Interviewer: The target is a bacterial DUF4926 domain-containing protein: MIKELDTVVLIRDIREYGLASGDIGVVVYSYKNGDSYEVEFVTADGKTLAVLTLTSKEIRPMKNREILHVREIAEVI

The starting antibody Fv, numbered sequentially along each chain, is: VH: QVQLVQSGAEVKKPGASVKVSCKAFGYTFTDYDIHWVRQAPGQGLEWVGWIRPDSGSTNYAQKFQGRVTMTRDTSISTAYMELSRLRSDDTAVYYCARAELTDRRMDIWGQGTMVTVSS VL: DIQMTQSPSSVSASVGDRVTIACRASESVLARVNWYQQRPGKAPQLLIYAASFLGSGVPSRFSGSGSGTDFTLTINSLQPEDFATYYCQQNYPGPGTFGGGTKLEIK

In silico complex, binder last:
């Protein structure tokens, strides 16, 4: 079950925020009904890219045997 | 096109209840939340709450907790807001608006429903 | 509930002016602030979402910035249709609250 401070993985793109499937976020708030979360996505320099309200339709828990992977975001013009 | 159409104006006495409807057209009703926002005459916007039509889940502003009930009928793409134990300071225009789930932007608004509460 | 303090409550300006409107949250709302425009007698319309993204069809003379507790809406080169009331709204972590509004009037 996903809970606050968990690391989660996007399972679909969220293109208008420059986010892709496989991107990693952190749960910063878990709603009481247990099916939605506020998820923060940050770049390596600590800048918040987005905070989005997501459900199990958009995120999954990180798996125990997964190796972390990096993706460089596109430059915003 | 994409729009929200609300029920007509209501005149109520203190202590009564009012139920406002908000019918969605031109989009998949269950893909977006419905927010309710009111505006007293000459005043600013006040958030009342939201309903998620897919699940029926609701979230209400603290001020309205215990007096407001939000429901929906997905078969007719319609959301409802019922406000009970009305007082004169509930006199306002009540708007429904659809909102994106991910960032809660309210991009489509109904025309508003005037509710007047007078003795 | 998080309180949103909006300033100024009104501003007089001329067509072509640059106007900045401020909004302050009582605690951090990260970047989850939306801005709405309301013309007299009309429903509000989305202007800015997530602090800085333009709503659909919104002219580029509008911009938003801020994170945490301090947010601004800027209108560059005011047009006649921009004379309206502007509201900020926070929506993190849940219940939305609006600022008190800023009425932009013709000078």
């Amino acid at each position: 079950m996903i809970k606050e401070l968990d690391t989660v993985v996007l399972i679909r793109d969220i293109r208008e925020y420059g986010l892709a499937s496989g991107d990693i976020g952190v749960v910063v708030y878990s709603y009481k009904n247990g099916d939605s979360y506020e998820v923060e996505f940050v770049t390596a320099d600590g800048k918040t890219l987005a905070v989005l309200t997501l459900t199990s339709k958009e995120i999954r828990p990180m798996k125990n045997r997964e190796i972390l992977h990096v993706r460089e975001i596109a430059e915003v013009i | 096109q994409v729009q929200l159409v609300q029920s007509g104006a209501e005149v109520k006495k203190p202590g009564a209840s009012v139920k406002v409807s908000c019918k969605a057209f031109g989009y998949t009703f269950t893909d977006y939340d419905i927010h309710w926002v009111r505006q007293a005459p000459g005043q600013g916007l006040e958030w009342v709450g939201w309903i998620r039509p897919d699940s029926g889940s609701t979230n209400y502003a603290q001020k309205f907790q215990g007096r407001v009930t939000m429901t929906r009928d997905t078969s007719i793409s319609t959301a409802y807001m019922e406000l009970s134990r009305l007082r004169s300071d509930d006199t306002a225009v009540y708007y429904c608006a659809r909102a994106e789930l991910t960032d809660r932007r309210m991009d489509i608004w109904g025309q508003g429903t005037m509710v007047t509460v007078s003795s | 509930d998080i309180q949103m303090t909006q300033s100024p409550s009104s501003v007089s300006a001329s067509v072509g002016d640059r106007v900045t409107i401020a909004c302050r949250a009582s605690e951090s709302v990260l970047a989850r602030v939306n801005w709405y425009q309301q013309r007299p007698g009309k429903a509000p319309q989305l202007l800015i979402y997530a602090a800085s993204f333009l709503g659909s069809g919104v002219p580029s003379r509008f911009s938003g910035s801020g994170s945490g507790t301090d947010f601004t809406l800027t209108i560059n080169s005011l047009q006649p249709e921009d004379f309206a009331t502007y509201y900020c709204q926070q929506n993190y972590p849940g219940p939305g609250t609006f600022g008190g509004g800023t009425k932009l009037e013709i000078k």

Designer: All structures here, and all verdicts on whether binding rises, falls or holds, are computed rather than measured.

Interviewer: Assess whether light Tyr92→Trp + light Pro93→Asn damages binding to the target.

Designer: It does; predicted binding suffers. Light Trp92 keeps the tyrosine's contacts with target Val28, Glu38 and Val51, and takes over the proline's contact with target Tyr29 and backbone hydrogen bond to Tyr31. Light Asn93 only grazes target Tyr31, so the larger ring may simply displace its neighbor.

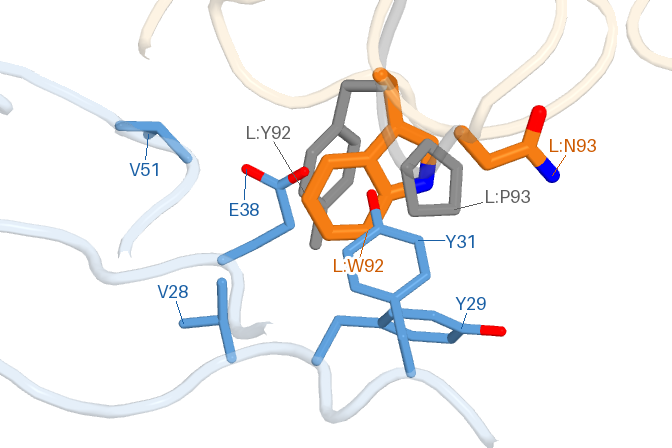
Light Tyr92→Trp + light Pro93→Asn near target Val28, Tyr29 and Tyr31, with old side chains gray, new ones orange and target residues blue. In every panel, a dashed line is a polar contact in that particular model; a bond that most other predictions lack is treated as absent in the text.

Interviewer: We are deciding what to keep, so should heavy Thr102→Arg + light Pro93→Tyr bind worse than the start?

Designer: Yes, it is predicted to bind worse. Heavy Arg102 trades target Leu52 for Ile14, Leu54 and a salt bridge with Glu58. However, light Tyr93 lacks the proline's backbone bond to target Tyr31, and heavy Asp54 loses its salt bridge with target Lys57. The losses may outweigh the gains.

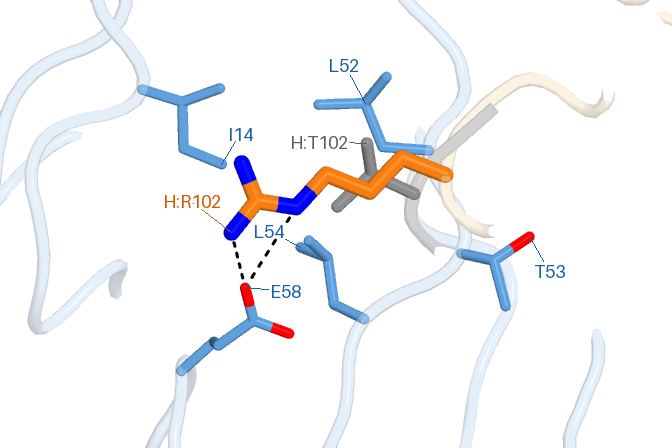
Heavy Thr102→Arg beside target Ile14, Leu52, Leu54 and Glu58.

Interviewer: Is heavy Asp103→Glu + light Gly94→Asp an upgrade?

Designer: No, a predicted downgrade. Heavy Glu103 still hydrogen-bonds to target Tyr17 and still sits near the like charge of Glu16. Light Asp94 gains contact with target Tyr31, while light Ala50 leaves target Tyr17. These contacts give no clear cause, though replacing a flexible glycine could strain the loop.

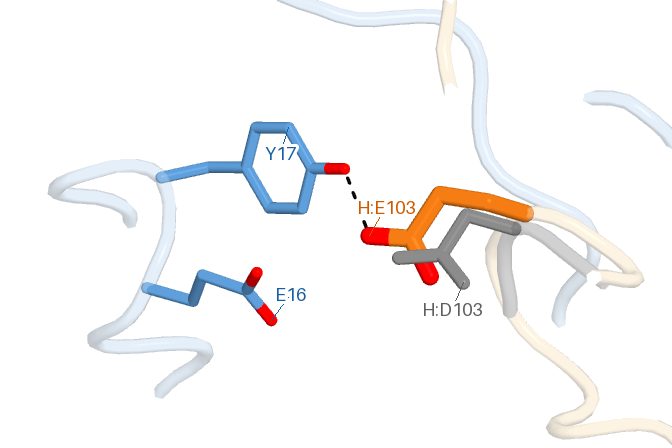
Heavy Asp103→Glu beside target Glu16 and Tyr17.

Interviewer: Assess whether heavy Thr102→Leu + light Pro93→Asn damages binding.

Designer: It doesn't; predicted binding is stable. Heavy Leu102 rests against target Ile14 instead of Leu52 and keeps the backbone-to-backbone hydrogen bond with target Thr53, which needs no particular side chain. Light Asn93 holds on to target Tyr29 but loses the bond to Tyr31. The start remains the current lead.

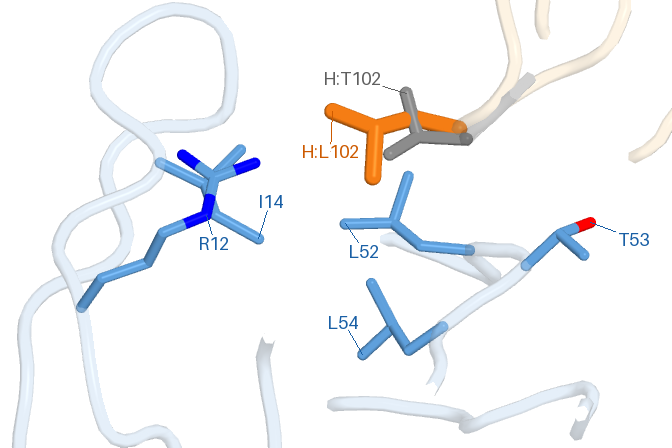
Heavy Thr102→Leu among target Ile14, Leu52 and Thr53.

Interviewer: Should light Leu30→Val + light Arg32→Val + light Phe53→Ile + light Pro93→Leu bind worse than the current lead?

Designer: Yes, far worse by prediction, with no reliable placement on the target. Light Arg32 had a salt bridge with target Glu38 and hydrogen bonds to Thr53 and the Val51 backbone, none of which a valine side chain can make. That is a plausible cause, but the other changes also alter residues touching target Val51, Tyr17 and Tyr29.

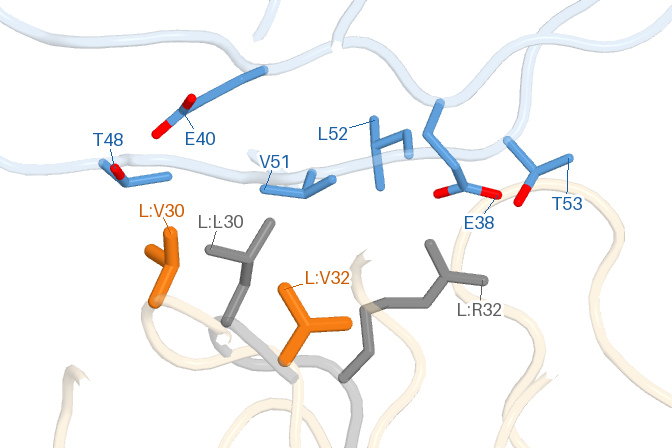
Light Arg32→Val + light Leu30→Val near target Glu38, Val51 and Thr53.

Interviewer: Is heavy Asp103→Asn + heavy Arg105→Ser an upgrade?

Designer: No, a predicted downgrade, and the bound arrangement becomes uncertain. Heavy Asn103 removes a negative charge near target Glu16, but heavy Ser105 gives up the salt bridge to that same glutamate. Any relief from repulsion seems insufficient to compensate.

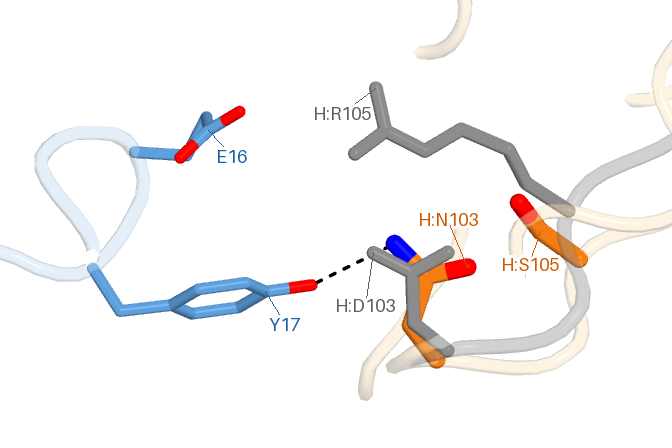
Heavy Asp103→Asn + heavy Arg105→Ser near target Glu16 and Tyr17.

Interviewer: Assess whether heavy Arg52→Ser + heavy Thr102→Leu damages binding.

Designer: It doesn't; predicted binding improves, and this becomes the current lead. Heavy Arg52 only brushed target Ser36, and the serine makes no lasting contact. Heavy Leu102 again meets target Ile14, and light Tyr49 gains a hydrogen bond to target Glu16, though heavy Asp54 loses its salt bridge. Leucine suits that nonpolar patch, but it gave no net gain alongside light Asn93, so neither change earns sole credit.

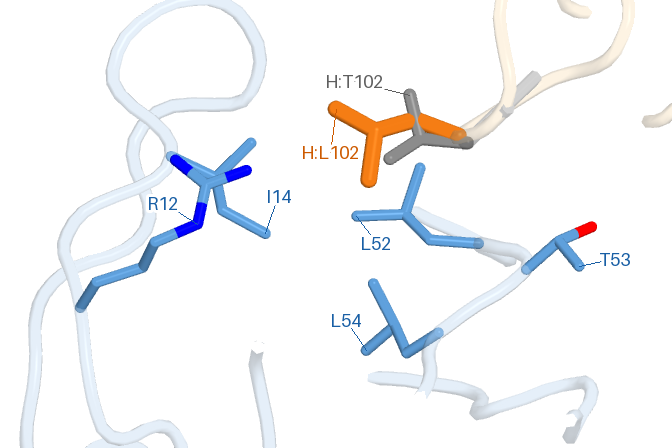
Heavy Thr102→Leu beside target Ile14, Leu52, Thr53 and Leu54.

Interviewer: Should heavy Arg105→Ser + light Gly94→Ala bind worse than the current lead?

Designer: Yes, it is expected to bind far worse, and no dependable complex emerges. Light Gly94 had no steady contact, whereas heavy Arg105 paired with target Glu16. Both trials removing this arginine fare poorly, suggesting that its charge matters, although the alanine may also disturb its own loop.

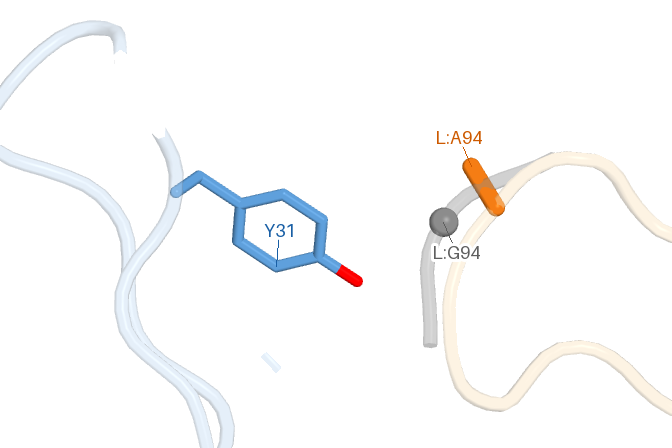
Light Gly94→Ala beside target Tyr31.

Interviewer: Is heavy Arg104→Phe + light Ala31→Ile an upgrade?

Designer: No, a large predicted downgrade, with the binder's position unresolved. Heavy Arg104 hydrogen-bonded to target Tyr31, which a phenylalanine side chain cannot do. Light Ile31 adds bulk where alanine had no regular contact. This trial alone cannot separate the two effects.

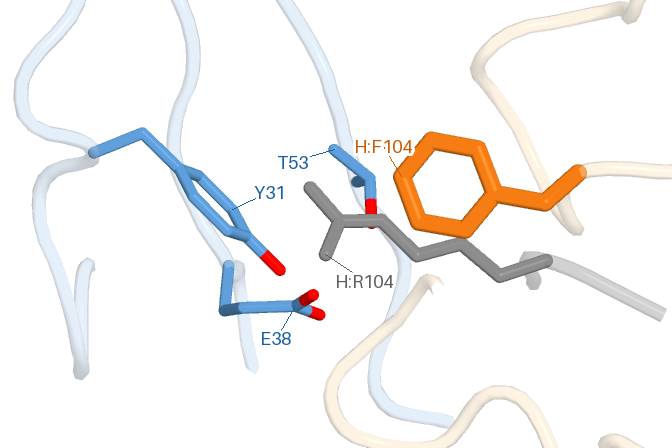
Heavy Arg104→Phe near target Tyr31, Glu38 and Thr53.

Interviewer: Assess whether heavy Asp54→Glu + heavy Asp103→Tyr damages binding.

Designer: It does; predicted binding suffers badly, and the modelled complex is unreliable. Heavy Asp54 only skimmed target Lys57 in the current lead, while heavy Asp103 lay against target Tyr17 and hydrogen-bonded to it. I suspect a bulky ring fits poorly in that small residue's place.

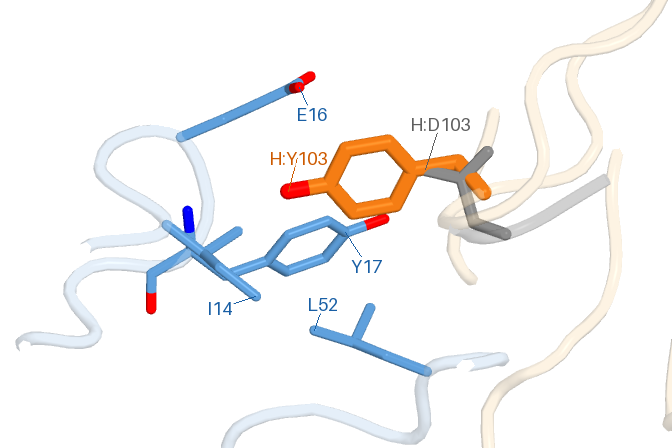
Heavy Asp103→Tyr, laid onto the earlier design's pose, near target Ile14, Glu16, Tyr17 and Leu52.

Interviewer: Should heavy Leu101→His + heavy Leu102→Ser + heavy Asp103→Val bind worse than the current lead?

Designer: Yes, far worse in the prediction, which finds no convincing way to dock it. Heavy Leu101 had little contact, but heavy Ser102 offers target Ile14 less nonpolar surface, and heavy Val103 has no side-chain group to hydrogen-bond with target Tyr17. Changing three consecutive residues could also reshape CDR-H3.

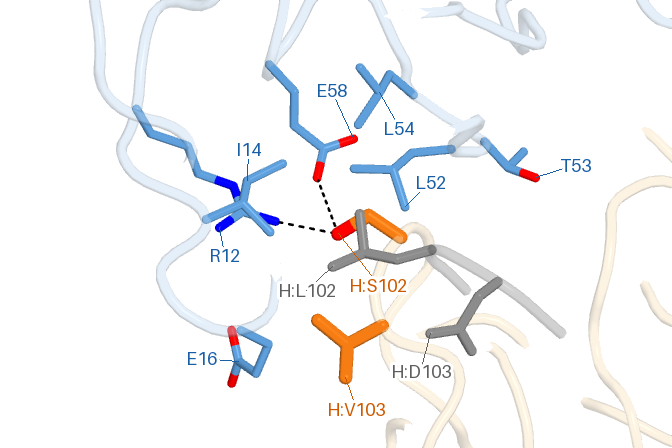
Heavy Leu102→Ser + heavy Asp103→Val near target Ile14, Glu16 and Thr53.

Interviewer: Is heavy Asp103→Ala + light Arg32→Glu + light Tyr49→Asn an upgrade?

Designer: No, a severe predicted downgrade, without a trustworthy bound structure. Light Glu32 would put a negative charge where arginine paired with target Glu38, making repulsion a likely contributor. The other changes replace the partners of target Tyr17 and Glu16, so the blame may be shared.

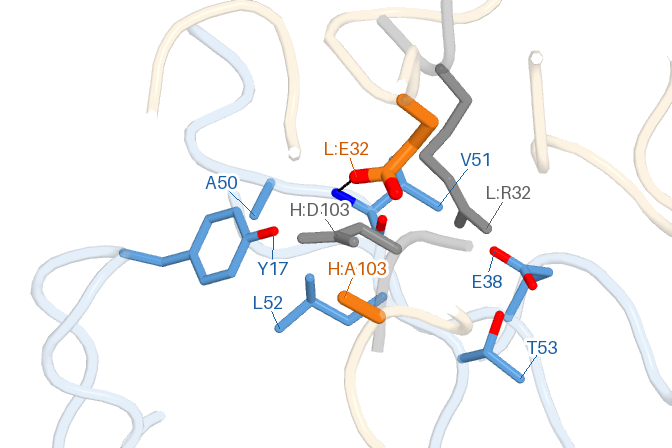
Light Arg32→Glu + heavy Asp103→Ala near target Tyr17, Glu38, Val51 and Thr53.

Interviewer: Assess whether light Leu30→Tyr + light Arg32→Asn + light Phe53→Met + light Tyr92→His damages binding.

Designer: It does; modelled binding suffers. Light Asn32 keeps the bond to the target Val51 backbone but loses Glu38 and Thr53. Light His92 hydrogen-bonds to target Glu38 while giving up Val28 and Val51, and light Met53 leaves target Tyr17. Light Tyr30 adds target Glu40, but the gains apparently fail to replace the lost packing and charge pairing.

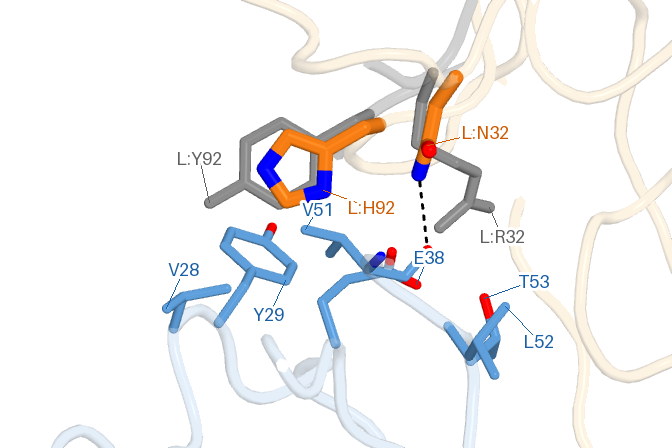
Light Tyr92→His + light Arg32→Asn near target Val28, Glu38, Val51 and Thr53.

Interviewer: Should light Phe53→Arg + light Tyr92→Phe + light Pro93→Lys bind worse than the current lead?

Designer: No, it is predicted to bind better, and all three changes carry forward. Light Arg53 still lies against target Tyr17 and adds a hydrogen bond to the Glu16 backbone. Light Phe92 keeps the tyrosine's contacts, and light Lys93 stays on target Tyr29. The new bond and added positive charge near an acidic surface may both help.

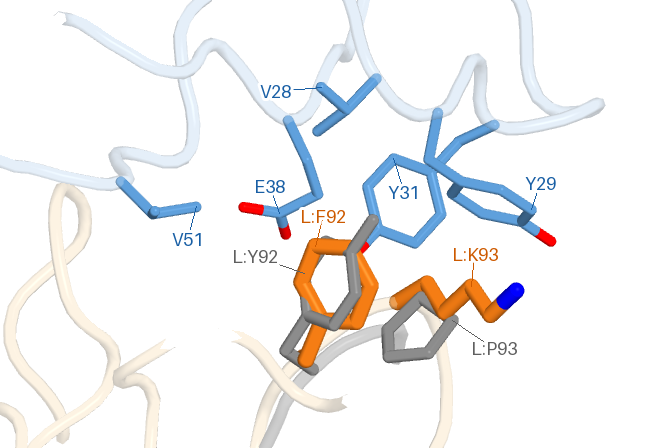
Light Tyr92→Phe + light Pro93→Lys beside target Val28, Tyr29, Glu38 and Val51.

Interviewer: Is heavy Arg104→His + light Ala31→Ile an upgrade?

Designer: Yes, a predicted upgrade, and both changes join the current lead. Heavy His104 trades the hydrogen bond to target Tyr31 for packing and a hydrogen bond with Thr53. Light Ile31 reaches target Thr48, Ala50 and Val51, which alanine did not. The same isoleucine accompanied heavy Phe104, so phenylalanine now looks the likelier cause of that loss, although the light chain has changed in between.

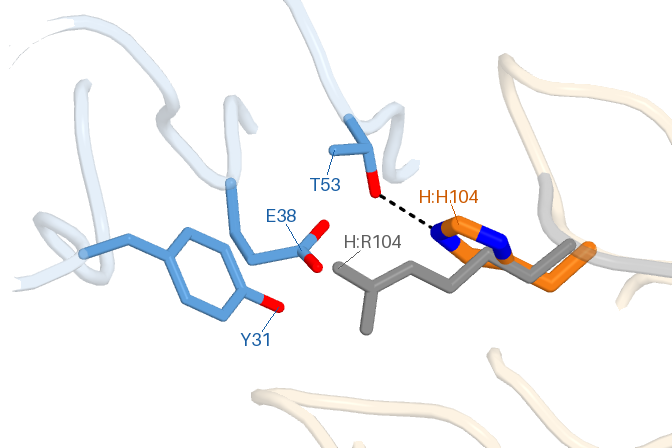
Heavy Arg104→His near target Tyr31, Glu38 and Thr53.

Interviewer: Assess whether heavy Ser57→Asp + heavy Glu100→Asn + heavy Met106→Leu + light Pro95→Thr damages binding.

Designer: It doesn't; computed binding improves, and all four are kept. The contacts don't explain it. Heavy Asp57 merely grazes target Asn33, the other three have no steady contact before or after, and light Lys93 loses a backbone bond to target Tyr31. An indirect effect on loop shape is possible.

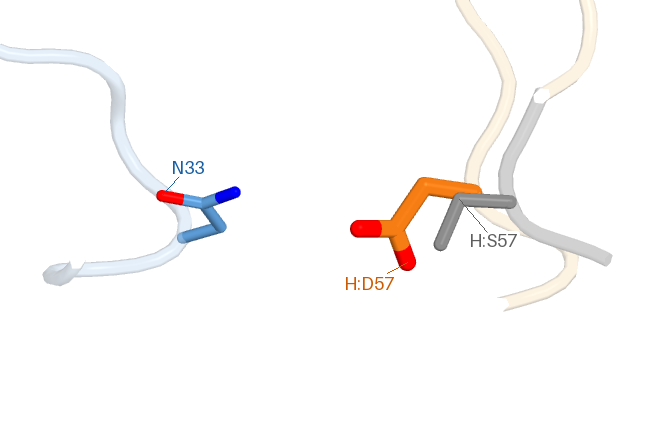
Heavy Ser57→Asp beside target Asn33.

Interviewer: Should heavy Asp57→Ser + heavy Leu102→Met bind worse than the current lead?

Designer: No, it is predicted to bind about the same, so the current lead stays. Heavy Leu102 by now holds only its backbone bond to target Thr53. Methionine keeps that and adds target Ile14, Leu52, Leu54 and Glu58, while heavy Ser57 gives up a marginal contact. Either both changes matter little or they cancel.

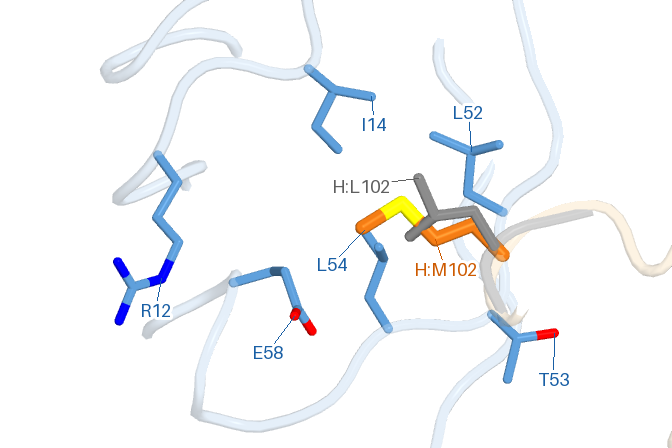
Heavy Leu102→Met among target Ile14, Leu52, Leu54 and Glu58.

Interviewer: Is light Val33→Leu + light Phe92→Tyr an upgrade?

Designer: No, more of a sidegrade by prediction, and neither change is kept. Light position 33 makes no steady contact either way, and both rings at light 92 cover target Val28, Glu38 and Val51. The hydroxyl therefore seems to matter little.

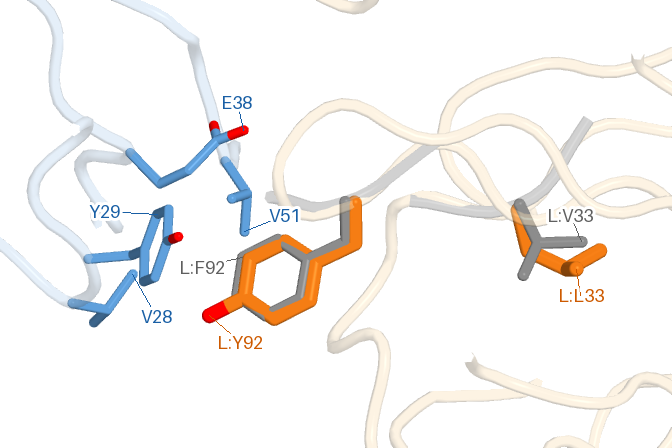
Light Phe92→Tyr + light Val33→Leu with target Val28, Tyr29, Glu38 and Val51.

Interviewer: Which design is best overall?

Designer: The one combining heavy Arg52→Ser + Ser57→Asp + Glu100→Asn + Thr102→Leu + Arg104→His + Met106→Leu with light Ala31→Ile + Phe53→Arg + Tyr92→Phe + Pro93→Lys + Pro95→Thr. It is predicted to bind far better than the start, and its interface is modelled with confidence.

Its sequence is: VH: QVQLVQSGAEVKKPGASVKVSCKAFGYTFTDYDIHWVRQAPGQGLEWVGWISPDSGDTNYAQKFQGRVTMTRDTSISTAYMELSRLRSDDTAVYYCARANLLDHRLDIWGQGTMVTVSS VL: DIQMTQSPSSVSASVGDRVTIACRASESVLIRVNWYQQRPGKAPQLLIYAASRLGSGVPSRFSGSGSGTDFTLTINSLQPEDFATYYCQQNFKGTGTFGGGTKLEIK

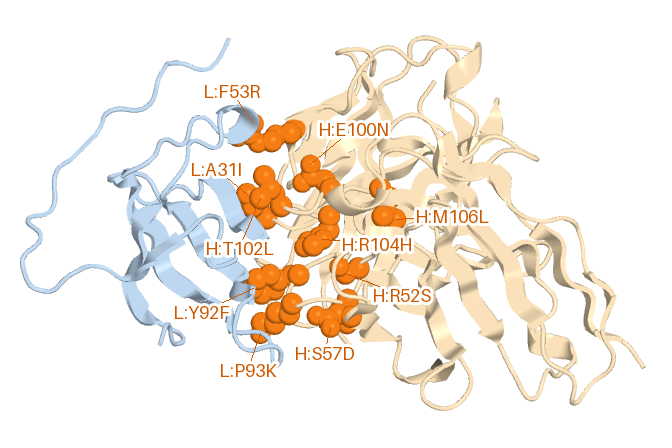
The whole final complex, with the target pale blue, the binder pale orange and side chains that differ from the start as orange spheres.

Interviewer: What does this target want from a binder?

Designer: The predictions favor arginines facing its glutamates: light Arg32 at target Glu38 and heavy Arg105 at target Glu16. Around target Glu16 and Tyr17, they favor side chains that both pack and hydrogen-bond, namely light Tyr49, light Arg53 and heavy Asp103.

They also favor nonpolar cover around target Val51, from light Leu30, light Ile31 and phenylalanine or tyrosine at light 92, with light Lys93 lying against target Tyr29. At target Thr53, they favor a polar ring, heavy His104, and a backbone bond from heavy 102, where leucine and methionine both appear acceptable.

Because the changes came in groups, the warnings are inferences. The predictions argue against removing light Arg32 or heavy Arg105, and against phenylalanine at heavy 104. Every variant replacing heavy Asp103 or light Gly94 also fares worse, even though that aspartate sits near a like charge. Extra contacts alone do not reliably improve predicted binding.